Edits to a nanobody against a RelE family toxin

The target was a type II toxin-antitoxin system RelE family toxin from Roseobacteraceae.

Target sequence: MKFEILFRSAAMKQFQALSKTDQRLVAAKIDKLGEDASPAGSKKLKGHDSLWRIRSGSLRVVYLQPDSEGRIFILKIGNRGRIYRNL

Starting nanobody, numbered sequentially along the chain: QVQLVESGGGLVQAGGSLRLSCAASGYTDNILRAGWFRQAPGKEREGVAAMNFLSDKTLYADSVKGRFTISRDKGKNTVYLQMDSLKPEDTATYYCAASNSLRRGGRYDHWGQGTQVTVSS

Folding the sequences together gives this model.
Amino acid sequence: MKFEILFRSAAMKQFQALSKTDQRLVAAKIDKLGEDASPAGSKKLKGHDSLWRIRSGSLRVVYLQPDSEGRIFILKIGNRGRIYRNL
Amino acid sequence: QVQLVESGGGLVQAGGSLRLSCAASGYTDNILRAGWFRQAPGKEREGVAAMNFLSDKTLYADSVKGRFTISRDKGKNTVYLQMDSLKPEDTATYYCAASNSLRRGGRYDHWGQGTQVTVSS
């Protein structure tokens, strides 16, 4: 595994609030970031250095590209319309 | 900080069972994995069981597969190791460990003090 994955507290709370089905699907997508920080279907967020997102159905996972120590921080998980507020 | 406290160790005859508990306190919200390790006198510490807290997937050492089960209670911040069909070679100090990151074979950031398990013939 290339990268270490960590959660900010807000992202962990958002993950825990998902249905069990969504948790399973989102967890699978996040695990793949450990192998490839820019997987197919990922997108860099304009106006933000190193901020990217991946999708799981209607949900988005906002994360930072790996830092110099190979760590990926998961920042937010939520629906499209809400997740980009307060970035 | 995170503190981990193991309990449930003791003396048991071969073929018996024990259940170990690992209670976590402090800043536990961002723990993403937990595991059990053991160390017998004169031997290196070895991984026994691990759990990914996002997917609930588990991993076991070959020597304990089918006999030991790792589980957790999210509401109590507690991780368990159910140990069935115990053998004398399972005798060791058992430690729980937790990490704030997902990484295969990665370091564990927090360690308990250990609890002794002794399996007699």

All structures and effects on binding were computed rather than measured.

Design 1 made the edit L32F in CDR1, where the leucine lay against target F7 and M12. The binder bearing L32F was predicted to stick far worse than the running best, the starting nanobody. It could not be placed reliably on the target, suggesting that a rigid ring did not fit the space leucine filled.

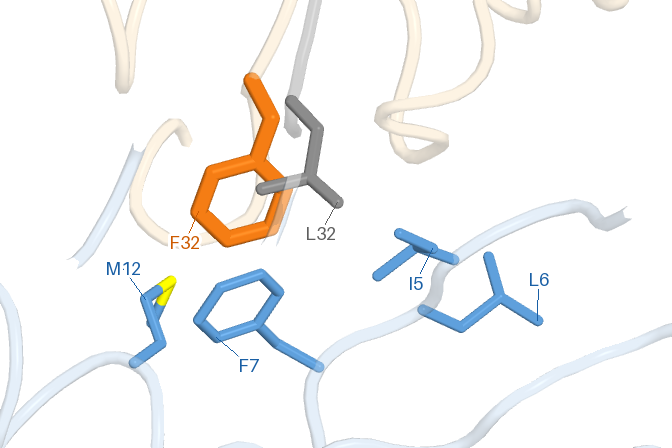
L32F near target I5, L6, F7 and M12, with the old side chain gray, the new one orange and target residues blue. Throughout, dashed lines are the polar contacts of just the one model drawn; a bond that most other predictions lack is treated as absent in the text.

Design 2 introduced N30G in CDR1, replacing an asparagine that hydrogen-bonded to target S9. Predicted affinity was compromised, and the binding mode became uncertain. Glycine offers no side chain to the target and may also have loosened the loop.

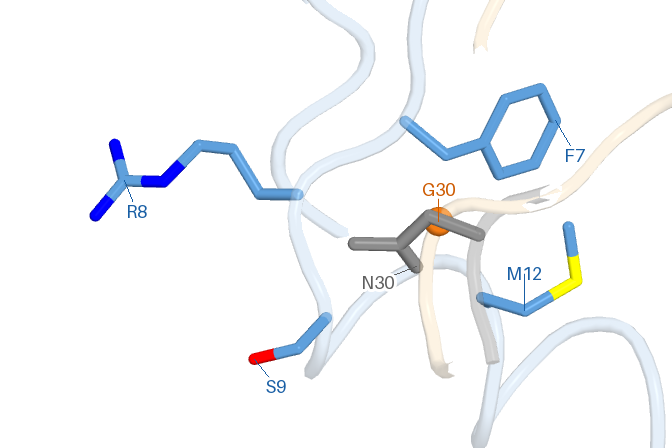
N30G near target F7, R8, S9 and M12.

Design 3 combined R33A in CDR1 with R103Y in CDR3. R33 had no lasting contact with the target, while R103 rested on target E4. The pair was likely an improvement. A33 also made no lasting contact, but Y103 lay against target M1 and I5 and hydrogen-bonded to target D31, while binder R104 took over E4 and formed a salt bridge. Tyrosine plausibly suited this mixed surface by offering both a nonpolar ring and a hydroxyl, although neither edit was tested alone. Both were carried forward.

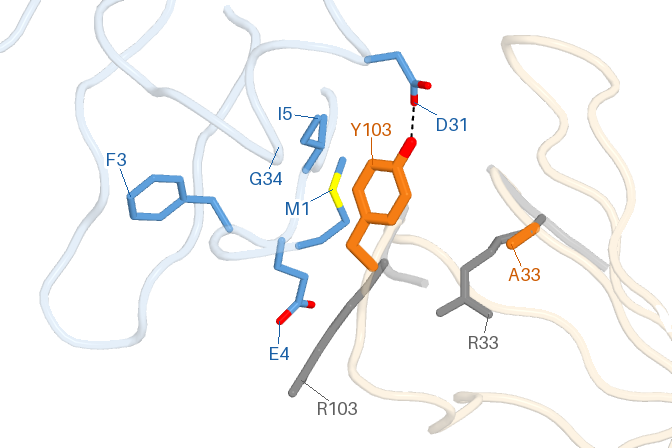
R103Y and R33A, with target M1, F3, E4, I5 and D31.

Design 4 paired L32F with S101E in CDR3. L32 now touched target L6, F7 and M12, and S101 sat against target E4 and L6, hydrogen-bonding to E4. The model indicated a greatly weakened interface and gave no dependable placement. Glutamate may have been repelled by E4, but L32F had already fared badly alone, so the cost of S101E was unknown.

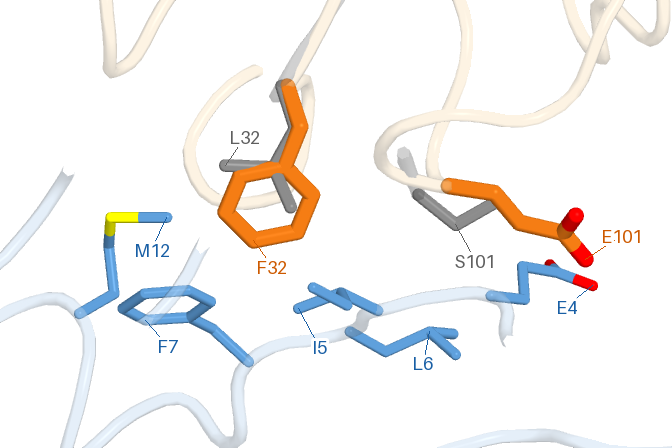
L32F and S101E laid onto the earlier pose, with target E4, L6, F7 and M12.

Design 5 tested K57Y in CDR2, at a lysine with no persistent target contact. This binder was expected to stick less well than the running best. The tyrosine made no persistent contact either, so the contacts did not explain the loss.

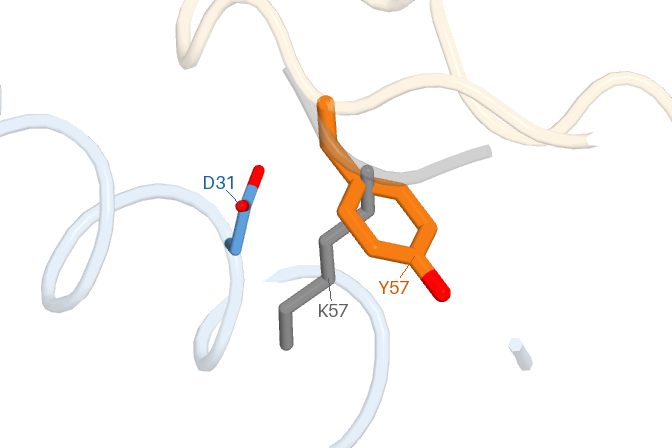
K57Y with target D31.

Design 6 carried N100D in CDR3, where the asparagine only grazed target I5 and L6. Computed affinity was severely compromised. The aspartate grazed the same residues, leaving no visible cause. An added negative charge near a nonpolar stretch of the target's strand may have been costly.

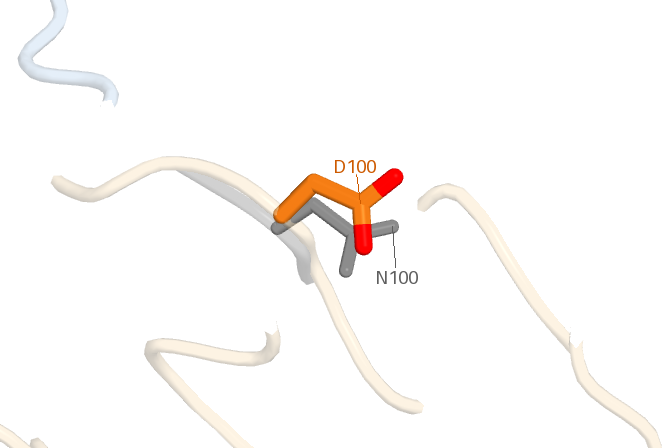
N100D, with no target residue close enough to be drawn.

Design 7 made the edit N52R in CDR2, at an asparagine that lightly brushed target D31. It was likely a major setback. Although arginine can pair with aspartate, no reliable complex emerged, perhaps because the long side chain had too little room.

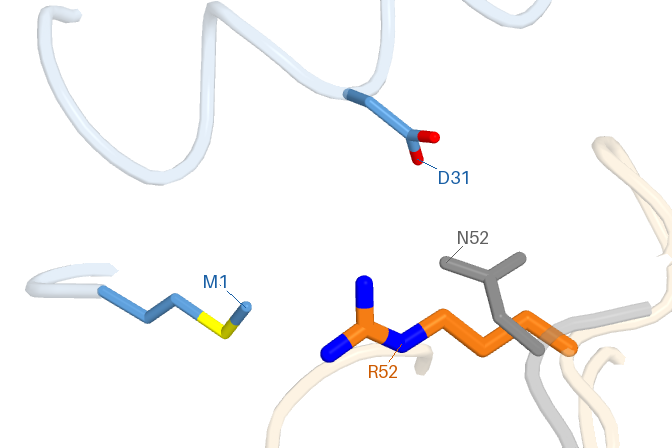
N52R near target M1 and D31.

Design 8 combined N30R and S101P. In the running best, N30 only skimmed target F7, S9 and M12, while S101 touched target L6 and hydrogen-bonded to target E4. According to the model, the pair weakened the interface greatly, and the binder's position was unresolved. Proline lacks the serine hydroxyl and constrains the backbone, and arginine would bring charge to a largely nonpolar patch. Either could have been responsible.

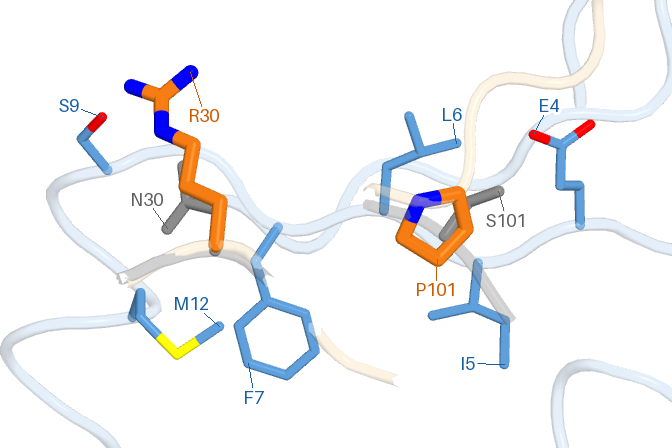
S101P and N30R laid onto the earlier pose, with target E4, L6, F7, S9 and M12.

Design 9 introduced L54M in CDR2, where the leucine nestled among target F7, F15, A27 and I30. The binder bearing it was predicted to stick far worse than the running best and had no well-defined placement. Since both residues are hydrophobic, this pocket probably favored the compact, branched shape of leucine over a longer, flexible chain.

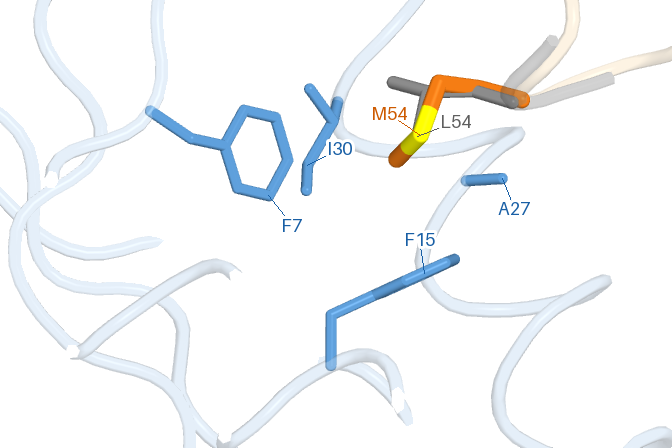
L54M among target F7, F15, A27 and I30.

Design 10 tested N30W, at the asparagine in light contact with target F7, S9 and M12. Predicted affinity was compromised. The tryptophan lay against target R8 and S9, so its large ring may have been unable to settle onto nonpolar F7 and M12.

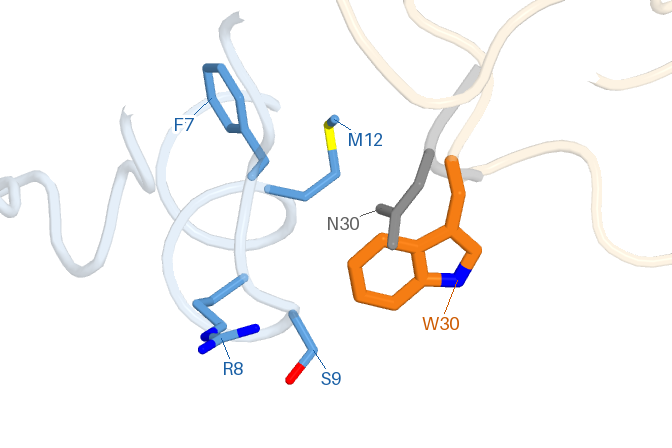
N30W near target F7, R8, S9 and M12.

Design 11 replaced the same lightly engaged asparagine through N30L. This was likely an improvement. The leucine rested on target F7 and M12, extending the hydrophobic contact made by binder L32. A medium-sized nonpolar side chain apparently filled a space for which glycine was too small and tryptophan too large. N30L was carried forward.

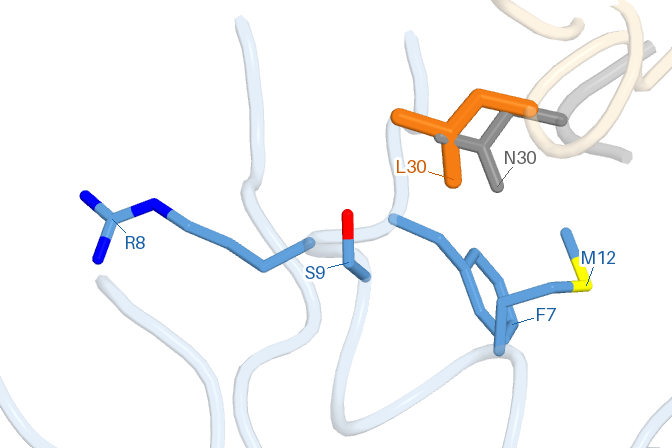
N30L near target F7, R8, S9 and M12.

Design 12 applied L32F with L30 now in place, and with L32 still against target L6, F7 and M12. The modelled interface was much weaker, and the binder again could not be positioned with confidence. The new neighbor apparently had not made room for a ring.

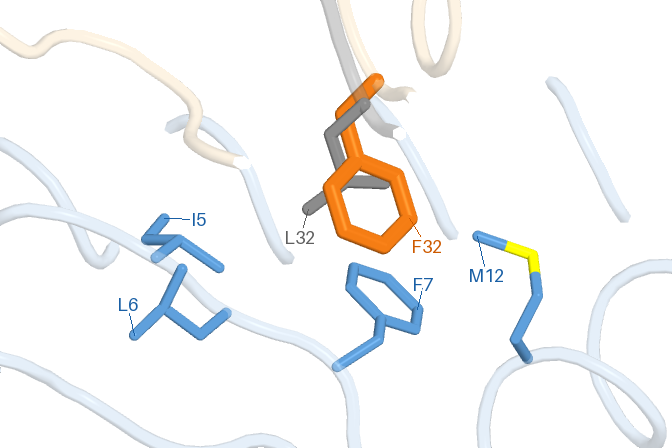
L32F near target I5, L6, F7 and M12.

Design 13 carried S55M in CDR2, where the serine only just reached target A27 and D31. This binder was expected to stick better than the running best. The methionine lay across target A27, A28 and D31, and binder L54 gained contact with D31. Small alanines leave a shallow nonpolar surface on a helix, which the longer, uncharged side chain probably covered better. S55M was carried forward.

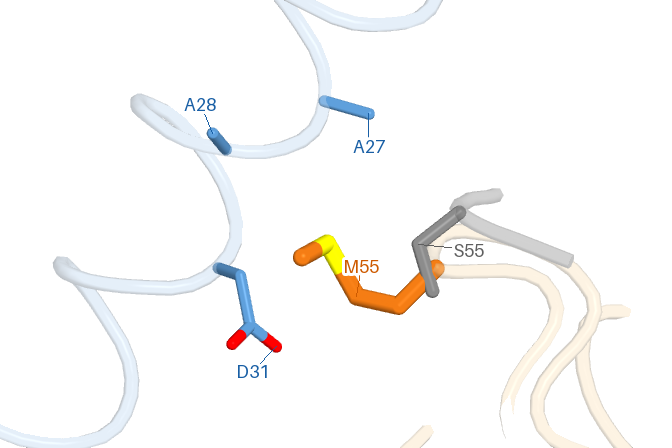
S55M near target A27, A28 and D31.

Design 14 paired M55K with N100M. M55 covered target A27, A28 and D31, whereas N100 only brushed target I5 and L6. Computed affinity was severely compromised, and no trustworthy placement was found. Lysine may have been poorly accommodated over the alanines despite the nearby aspartate, or methionine may have disturbed CDR3. The two effects could not be separated.

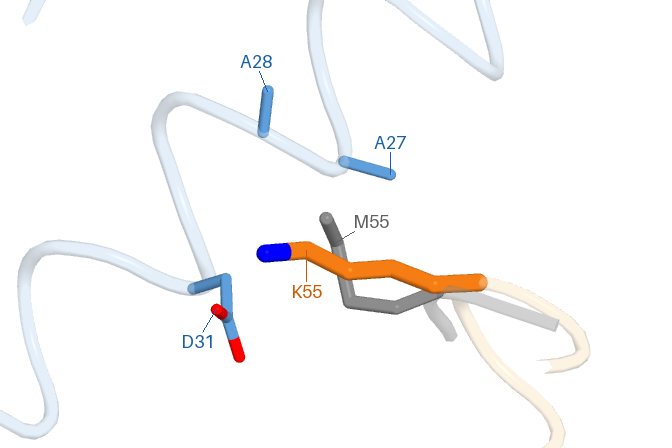
M55K laid onto the earlier pose, with target A27, A28 and D31.

Design 15 made the edit D29L in CDR1, at an aspartate in marginal contact with target M12. It was likely a large setback. The leucine made no lasting target contact, and binder L54 lost its contact with target D31. That distant change hinted at a shift of the binder, perhaps because the aspartate had helped to shape CDR1.

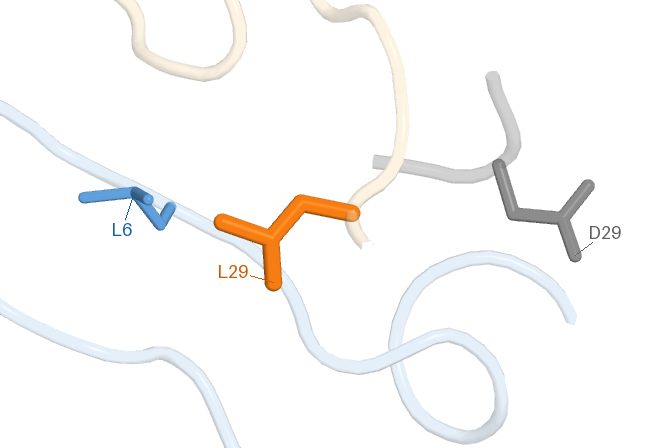
D29L with the old binder laid onto the new pose, showing target L6.

Design 16 introduced S101T, at the serine that lay against target E4 and L6 and hydrogen-bonded to E4. The model indicated a much weaker interface. Threonine kept the L6 contact but no longer engaged E4, while binder L32 came away from target L6 and binder Y103 no longer pressed against target D31. The added methyl group probably crowded a tight site and displaced the surrounding loops.

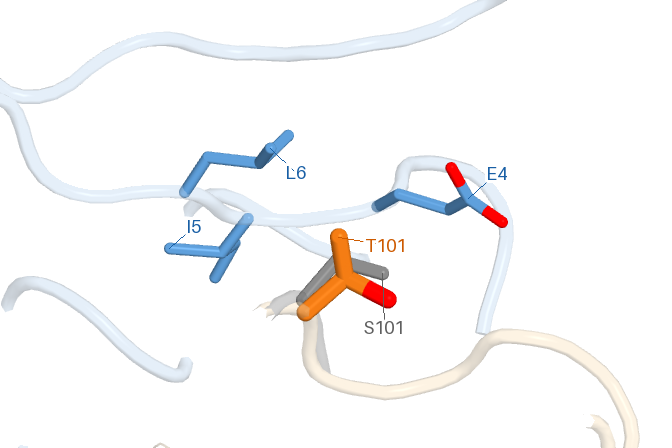
S101T near target E4, I5 and L6.

The best overall was design 13, which carried N30L, R33A, S55M and R103Y. It was predicted to bind far better than the starting nanobody, and its interface was modelled with confidence.

Final sequence: QVQLVESGGGLVQAGGSLRLSCAASGYTDLILAAGWFRQAPGKEREGVAAMNFLMDKTLYADSVKGRFTISRDKGKNTVYLQMDSLKPEDTATYYCAASNSLYRGGRYDHWGQGTQVTVSS

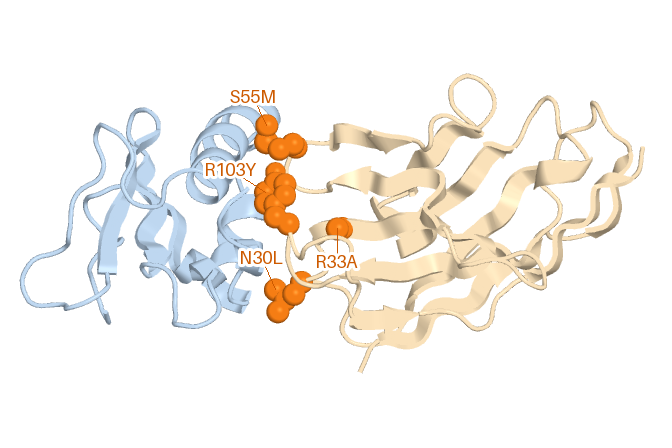
The final complex, with the target pale blue, the binder pale orange and side chains that differ from the start as orange spheres.

The predictions favored nonpolar side chains of closely matched size on the target's hydrophobic surface. Binder L30 and L32 covered target F7 and M12, binder L54 filled the pocket formed by target F7, F15, A27 and I30, and binder M55 lay over target A27 and A28. CDR3 supplied the polar contacts: a backbone hydrogen bond from L102 to target I5, a small S101 hydrogen-bonded to target E4, a salt bridge from R104 to the same glutamate, and Y103 resting on target M1 and I5 while hydrogen-bonding to target D31. Framework K74 remained close to the like charge of target K20, but no edit tested whether that mattered.

The predictions disfavored phenylalanine at binder position 32, glycine or tryptophan at 30, methionine at 54 and even the slightly larger threonine at 101. They also favored keeping binder D29, N52, K57 and N100, where single replacements lowered predicted binding although the original residues made little or no contact with the target.